The target was GldH, a gliding motility lipoprotein from Bacteroidota.

Target sequence: MRKALILFLLLAACTKGLLYSSYQAVPSDGWDKNERLLFEYTSADSVGLHNLFITIRNDESFPYSNLFLITTITFPGGNELQDTLEYAMAEPDGRWLGSGMGGVKESKLWYKENVVFPENGVYRIHIAHAMRHNGEEQGIDRLQGITDVGLEIEKAE

Starting 91-residue minibinder: HHLSREEMREAREEFEAFMRKQANIFAEDFKKMSPDEREVFAEKLLEVFIALREDYAEFLTEEVIRDFLERVGFSEEEIERFLELYFAAVQ

Predicted starting complex, target first:
Amino acid sequence: MRKALILFLLLAACTKGLLYSSYQAVPSDGWDKNERLLFEYTSADSVGLHNLFITIRNDESFPYSNLFLITTITFPGGNELQDTLEYAMAEPDGRWLGSGMGGVKESKLWYKENVVFPENGVYRIHIAHAMRHNGEEQGIDRLQGITDVGLEIEKAE
Amino acid sequence: HHLSREEMREAREEFEAFMRKQANIFAEDFKKMSPDEREVFAEKLLEVFIALREDYAEFLTEEVIRDFLERVGFSEEEIERFLELYFAAVQ
Repeated sequence: MRKALILFLLLAACTKGLLYSSYQAVPSDGWDKNERLLFEYTSADSVGLHNLFITIRNDESFPYSNLFLITTITFPGGNELQDTLEYAMAEPDGRWLGSGMGGVKESKLWYKENVVFPENGVYRIHIAHAMRHNGEEQGIDRLQGITDVGLEIEKAE
Repeated sequence: HHLSREEMREAREEFEAFMRKQANIFAEDFKKMSPDEREVFAEKLLEVFIALREDYAEFLTEEVIRDFLERVGFSEEEIERFLELYFAAVQ
């Protein structure tokens, strides 16, 4: 019964105020540098505060300790906001920071905190990797080891 | 490993009582949820039931699942959809 109790406690904690949760699988042969994963969120609350998280699932084949992402939010009115993000994925000794029992680890990463969706309608959020080899200007064409990318949106307190 | 008839009955009763307690806890929160929150909650709940099946398949019957969803406050249409997704996922 202990495992069952833990699952229901996690359910309660993870779903409190959760408005959006979507995941996309990355092809097993890698995440193409030109592949932008699209997440669409329809907002009807133009005054409330929201927290946005990017969820990353990786396996042991991910060869880096950090992950670089480029995000683009397209507002219902057509304006765009782009961010370049860097997240630690492992300790310097190689131990994964993500959670999970097995070969796949999950990281829930802060993307935006206490933001408003000022327009009602559909927001399109594209996420792509921006990984590079050290000292190289060109990006990595096909990133190995990322199995899933997700977006979660919750009410801010 | 073979449990006695009485041991099986006691384990089933304990599991069912636990599930009713969890359902009653979630019922209060569910009433306050928006339609969007309810949809996400249902998706996460489905993942929980699939994970529970690994250890509790003998006890996690359609009747137990249906009773749980009714107690939480899902509509009959929502319950039927949930059960379709659950059984599709565990086949």

The site centred on the target's largely hydrophobic N-terminal helix, including Ala4, Leu7, Phe8, Leu11 and Thr15. It continued through a loop onto strands carrying Leu19, Ser21, Thr42, Glu152 and Lys155. Nothing was measured experimentally; all structures and binding effects were computational predictions. Edited residues below belong to the binder, and their contact partners to the target.

## Design 1: position 56

Once tyrosine 56 was changed to isoleucine, the binder was predicted to grip more loosely than the starting design. In the binder's second helix, Tyr56 had rested against Met1 and Ala4 and hydrogen-bonded to the Met1 backbone. Isoleucine lacks that reach and hydroxyl, which may explain why the variant could not be placed reliably.

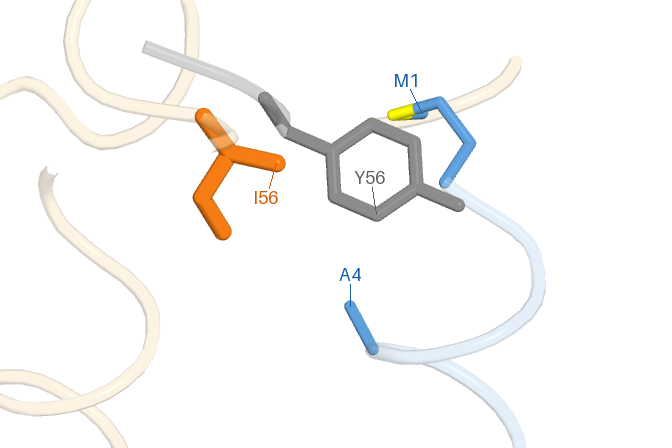
Tyrosine 56 to isoleucine near target Met1 and Ala4, with the old side chain gray, the new one orange and target residues blue. In every panel, a dashed line is a polar contact in that particular model; the description keeps to bonds found in a majority of the models.

## Design 2: position 44

For lysine 44 to tryptophan, the predicted binding outlook was negative. From the second helix, Lys44 had touched Thr15, hydrogen-bonded to Ser21 and formed a salt bridge with Glu152. A bulky, neutral ring seemed ill suited to these polar partners, and the modelled complex became uncertain.

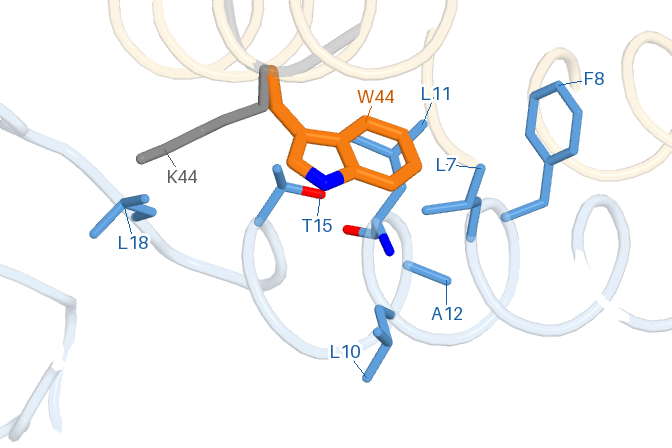
Lysine 44 to tryptophan, overlaid on the earlier pose near target Leu11, Thr15 and Leu18.

## Design 3: positions 22 and 51

Relative to the starting design, glutamine 22 to alanine with alanine 51 to glycine was predicted to bind worse. Gln22, in the first helix, had lain against Phe8, while Ala51, in the second, grazed Leu7. No dependable arrangement emerged. Both edits removed packing surface, and glycine can destabilize helices, so either might have been responsible.

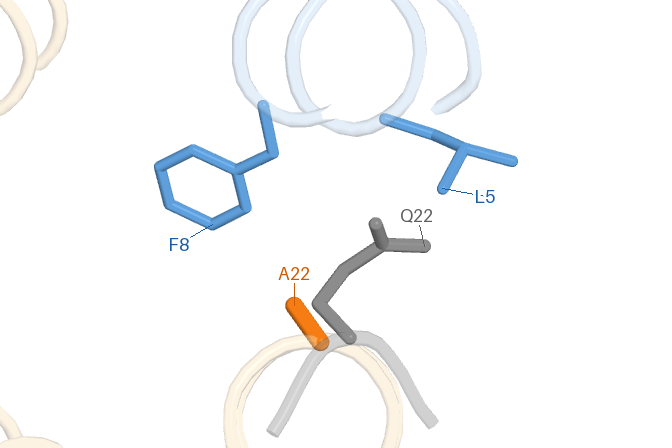
Glutamine 22 to alanine beside target Leu5 and Phe8.

## Design 4: positions 14 and 37

Against the same benchmark, glutamate 14 to leucine with glutamate 37 to aspartate ranked lower for predicted binding. Glu14 had only brushed Met1, whereas Glu37, in the second helix, lay against Leu19 and paired with Lys155. The shorter aspartate may have fallen short of that lysine, but the fit was uncertain and neither edit was tested alone.

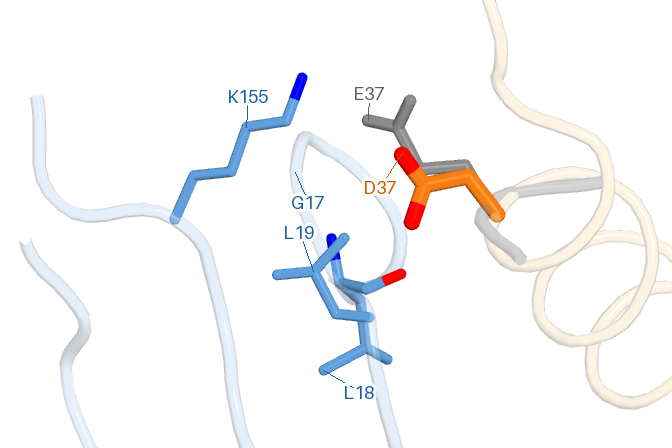
Glutamate 37 to aspartate, overlaid on the earlier pose near target Leu19 and Lys155.

## Design 5: position 52

Swapped into the starting design, leucine 52 to phenylalanine impaired predicted binding. Leu52, in the second helix, had nestled among Ala4, Leu7 and Phe8. The larger, rigid ring may have crowded that space, and the binder found no convincing position.

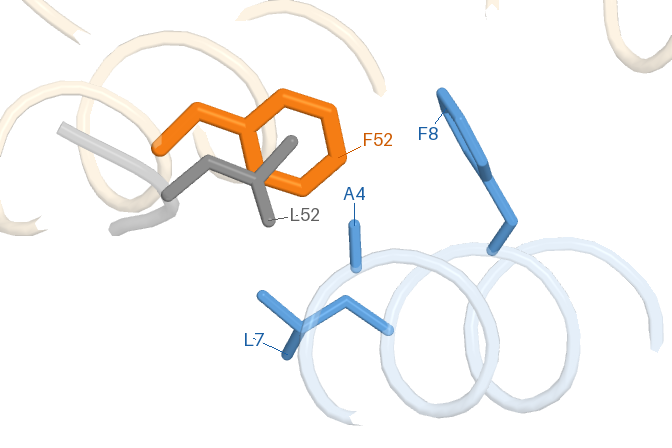
Leucine 52 to phenylalanine among target Ala4, Leu7 and Phe8.

## Design 6: position 15

Predicted binding after phenylalanine 15 to threonine was reduced. In the first helix, Phe15 had covered Met1. A small, polar side chain probably offered methionine too little hydrophobic surface, though the variant's contacts were unresolved.

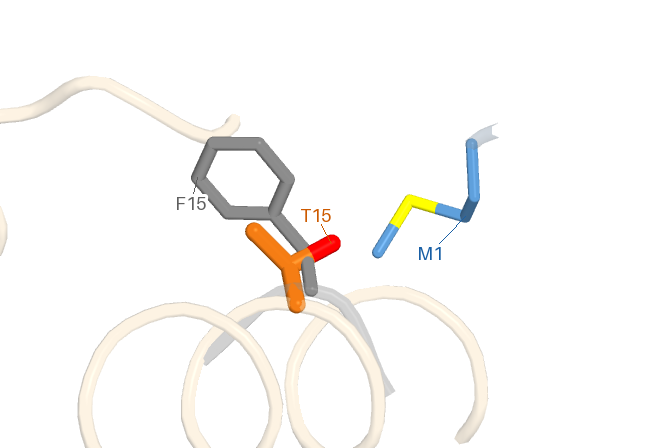
Phenylalanine 15 to threonine, overlaid on the earlier pose near target Met1.

## Design 7: position 44

With lysine 44 changed to glutamate, the binder was expected to hold on more loosely, and its placement was doubtful. The edit put a negative charge where lysine had paired with Glu152, inviting repulsion. Together with the tryptophan result, this suggested a preference for a flexible, positive hydrogen-bond donor.

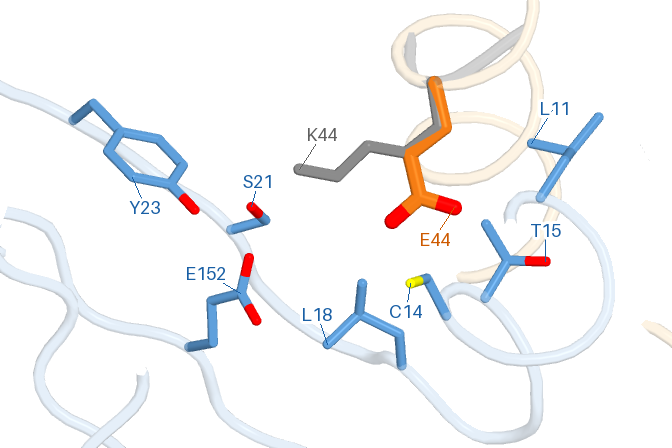
Lysine 44 to glutamate, overlaid on the earlier pose near target Thr15, Ser21 and Glu152.

## Design 8: position 52

The computed outlook for leucine 52 to valine was negative, with no trustworthy pose. Valine may have been too short to reach Ala4, Leu7 and Phe8. Since a larger residue had also fared worse, shape seemed to matter beyond hydrophobicity.

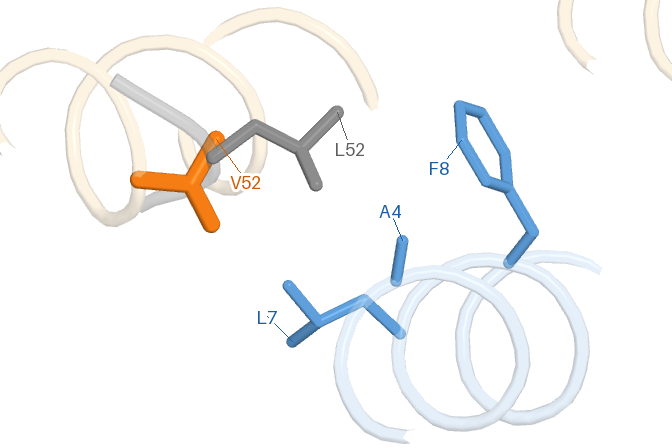
Leucine 52 to valine, overlaid on the earlier pose among target Ala4, Leu7 and Phe8.

## Design 9: positions 15 and 68

Phenylalanine 15 to tyrosine with phenylalanine 68 to valine was predicted to bind worse than the starting design. One edit added a hydroxyl to the ring against Met1; the other removed the third helix's ring from Phe8. Either could have disturbed hydrophobic packing, and the uncertain model did not distinguish them.

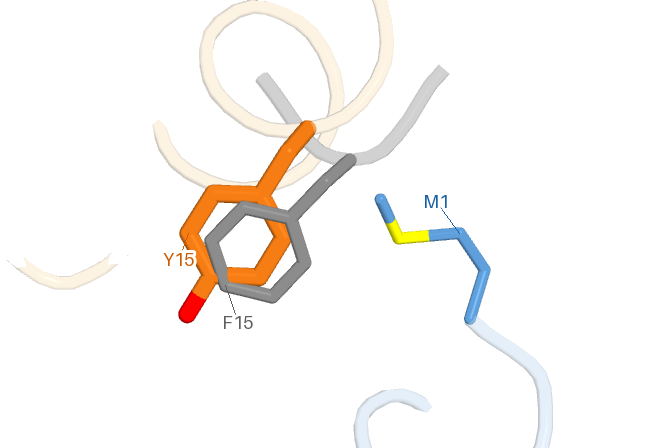
Phenylalanine 15 to tyrosine beside target Met1.

## Design 10: position 36

Benchmarked against the starting design, aspartate 36 to asparagine ranked far higher for predicted binding. Asp36, in the second helix, had merely skimmed Leu19. Asn36 settled against it and hydrogen-bonded to the Thr42 backbone, while Ala51 closed onto Leu7. A neutral amide can donate hydrogen bonds and is easier to bury than a carboxylate, which plausibly explained the gain. This became the best design so far.

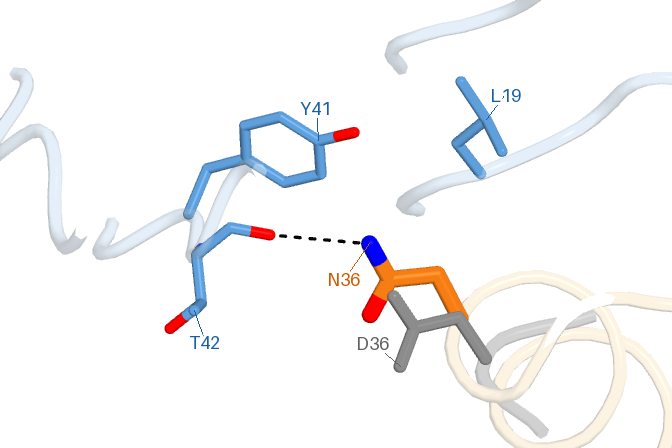
Aspartate 36 to asparagine near target Leu19, Tyr41 and Thr42.

## Design 11: positions 56 and 68

Introduced into the best design so far, tyrosine 56 to valine with phenylalanine 68 to asparagine severely impaired predicted binding. The rings that had met Met1, Ala4 and Phe8 were gone, as was the hydroxyl that bonded to Met1. These losses may together have left the binder without a clear seat.

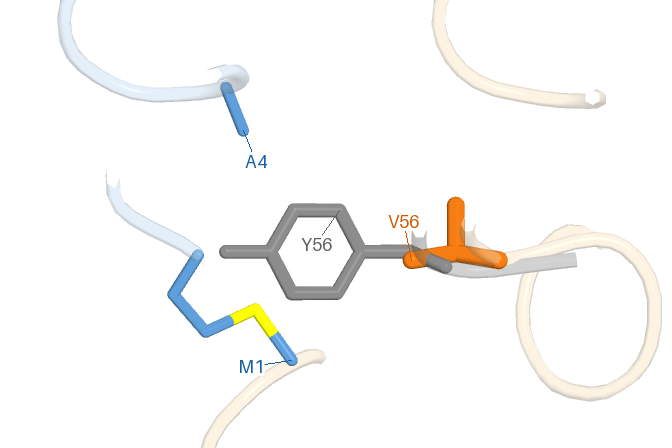
Tyrosine 56 to valine near target Met1 and Ala4.

## Design 12: positions 22 and 43

Predicted binding after glutamine 22 to valine with glutamate 43 to threonine was about unchanged. Val22 still met Phe8, suggesting that glutamine's amide was dispensable. In the second helix, Thr43 gave up glutamate's faint contact with Ser21, and Ala51 slipped from Leu7. Neither edit was kept.

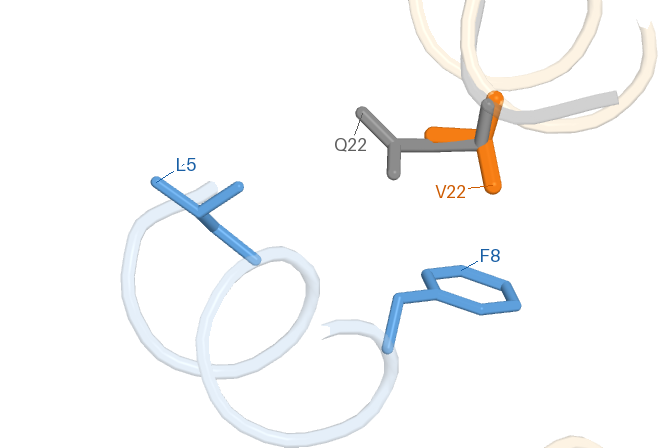
Glutamine 22 to valine beside target Leu5 and Phe8.

## Design 13: positions 19 and 37

Once methionine 19 became valine and glutamate 37 became tyrosine, the predicted grip was far looser than that of the best design so far. The edits shortened a first-helix side chain touching Phe8 and removed the charge facing Lys155. Either might have mattered, and no credible pose remained.

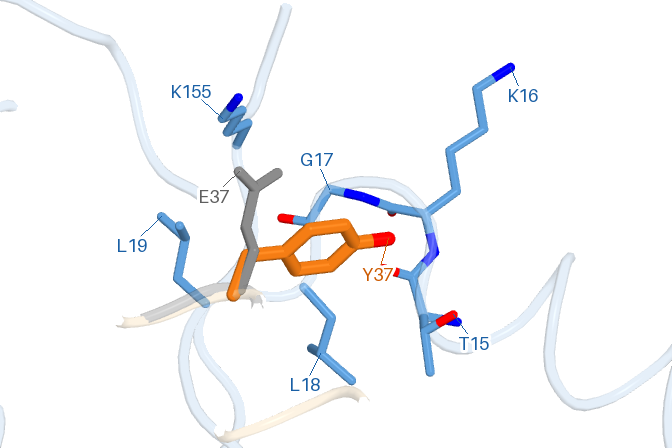
Glutamate 37 to tyrosine, overlaid on the earlier pose near target Leu18, Leu19 and Lys155.

## Design 14: position 37

For glutamate 37 to glutamine, the computed outlook was strongly negative, and the complex was poorly defined. Glutamine has glutamate's length without its charge, so this lone edit pointed to the Lys155 salt bridge rather than packing against Leu19.

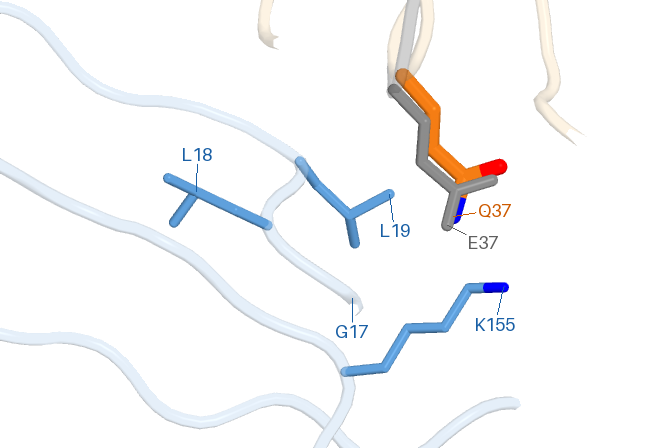
Glutamate 37 to glutamine, overlaid on the earlier pose near target Leu19 and Lys155.

## Design 15: positions 22 and 43

Relative to the best design so far, glutamine 22 to glutamate with glutamate 43 to aspartate was predicted to bind better. Glu22 lay against Phe8 as glutamine had, and Asp43 made no lasting contact where glutamate had brushed Ser21. The contacts did not explain the gain. Both edits were carried forward alongside Asn36.

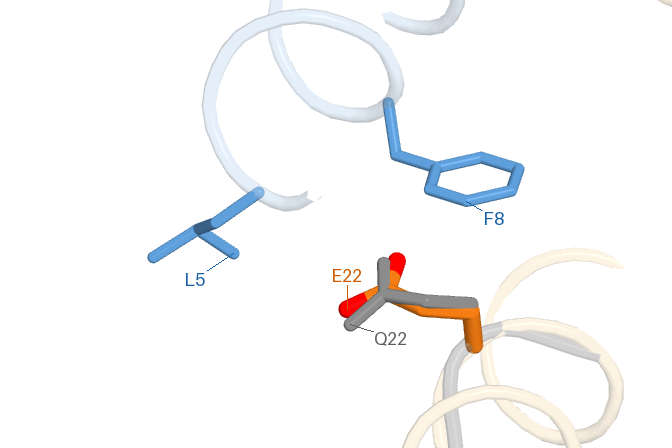
Glutamine 22 to glutamate beside target Leu5 and Phe8.

## Design 16: position 15

Against that updated design, phenylalanine 15 to isoleucine ranked lower for predicted binding. Ile15 still touched Met1, but Phe49 lost Phe8, Ala51 lost Leu7 and Tyr56 lost Ala4. The ring may therefore have supported the surrounding packing, and it was retained.

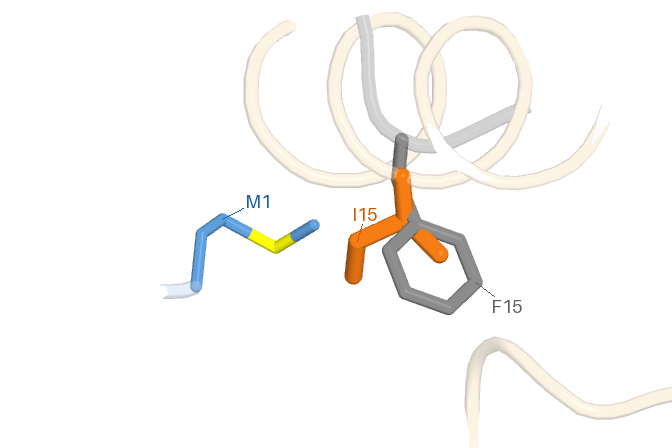
Phenylalanine 15 to isoleucine beside target Met1.

## Design 17: position 33

Swapped into the best design so far, methionine 33 to lysine boosted predicted binding and was kept. Met33, in a loop, had made no consistent target contact. Lys33 only grazed Thr15, while Asn36 left Leu19 and Ala51 left Leu7. These shifts offered no clear reason for the improvement.

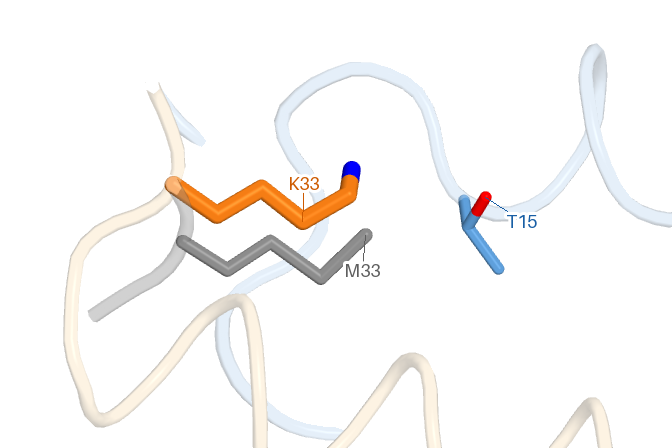
Methionine 33 to lysine near target Thr15.

## What the predictions favored

The best design overall carried Glu22, Lys33, Asn36 and Asp43. It had a confidently modelled interface and ranked far above the start for predicted binding.

Final sequence: HHLSREEMREAREEFEAFMRKEANIFAEDFKKKSPNEREVFADKLLEVFIALREDYAEFLTEEVIRDFLERVGFSEEEIERFLELYFAAVQ

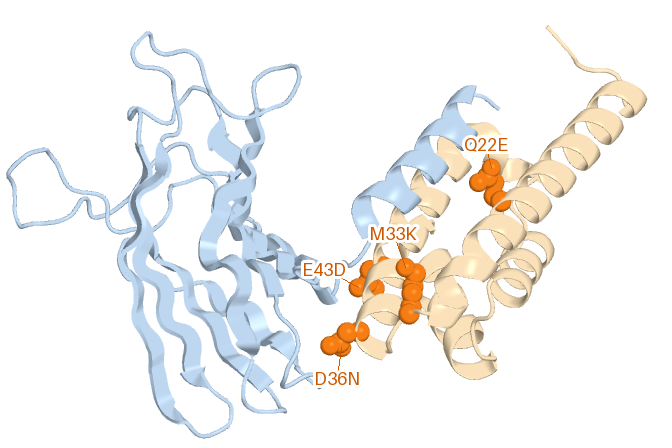
The final complex, with the target pale blue, the binder pale orange and side chains that differ from the start as orange spheres.

Along the target's helix, the predictions favored close-fitting hydrophobic side chains. Binder Phe18, Met19, Phe26, Val48, Phe49, Leu52 and Phe68 surrounded target Phe8, while binder Phe41 and Leu45 met target Leu11, although most were never edited alone. Binder Phe15 and Tyr56 covered target Met1, and binder Glu54 and Asp55, both untested, paired with target Lys3.

At the strands, where binder Val40 provided packing, the predictions favored specific polar partners. Binder Asn36 ended up hydrogen-bonded to target Tyr41 and the Thr42 backbone, and binder Glu37 paired with target Lys155. Binder Lys44 kept its hydrogen bond to target Ser21, though its salt bridge with Glu152 was absent from the final model.

Binder positions 22 and 43 tolerated some variation. The changes to avoid, by these predictions, were removing the rings at 15 or 56, enlarging or shrinking Leu52, neutralizing Glu37, placing a bulky or acidic residue at 44, and returning to aspartate at 36.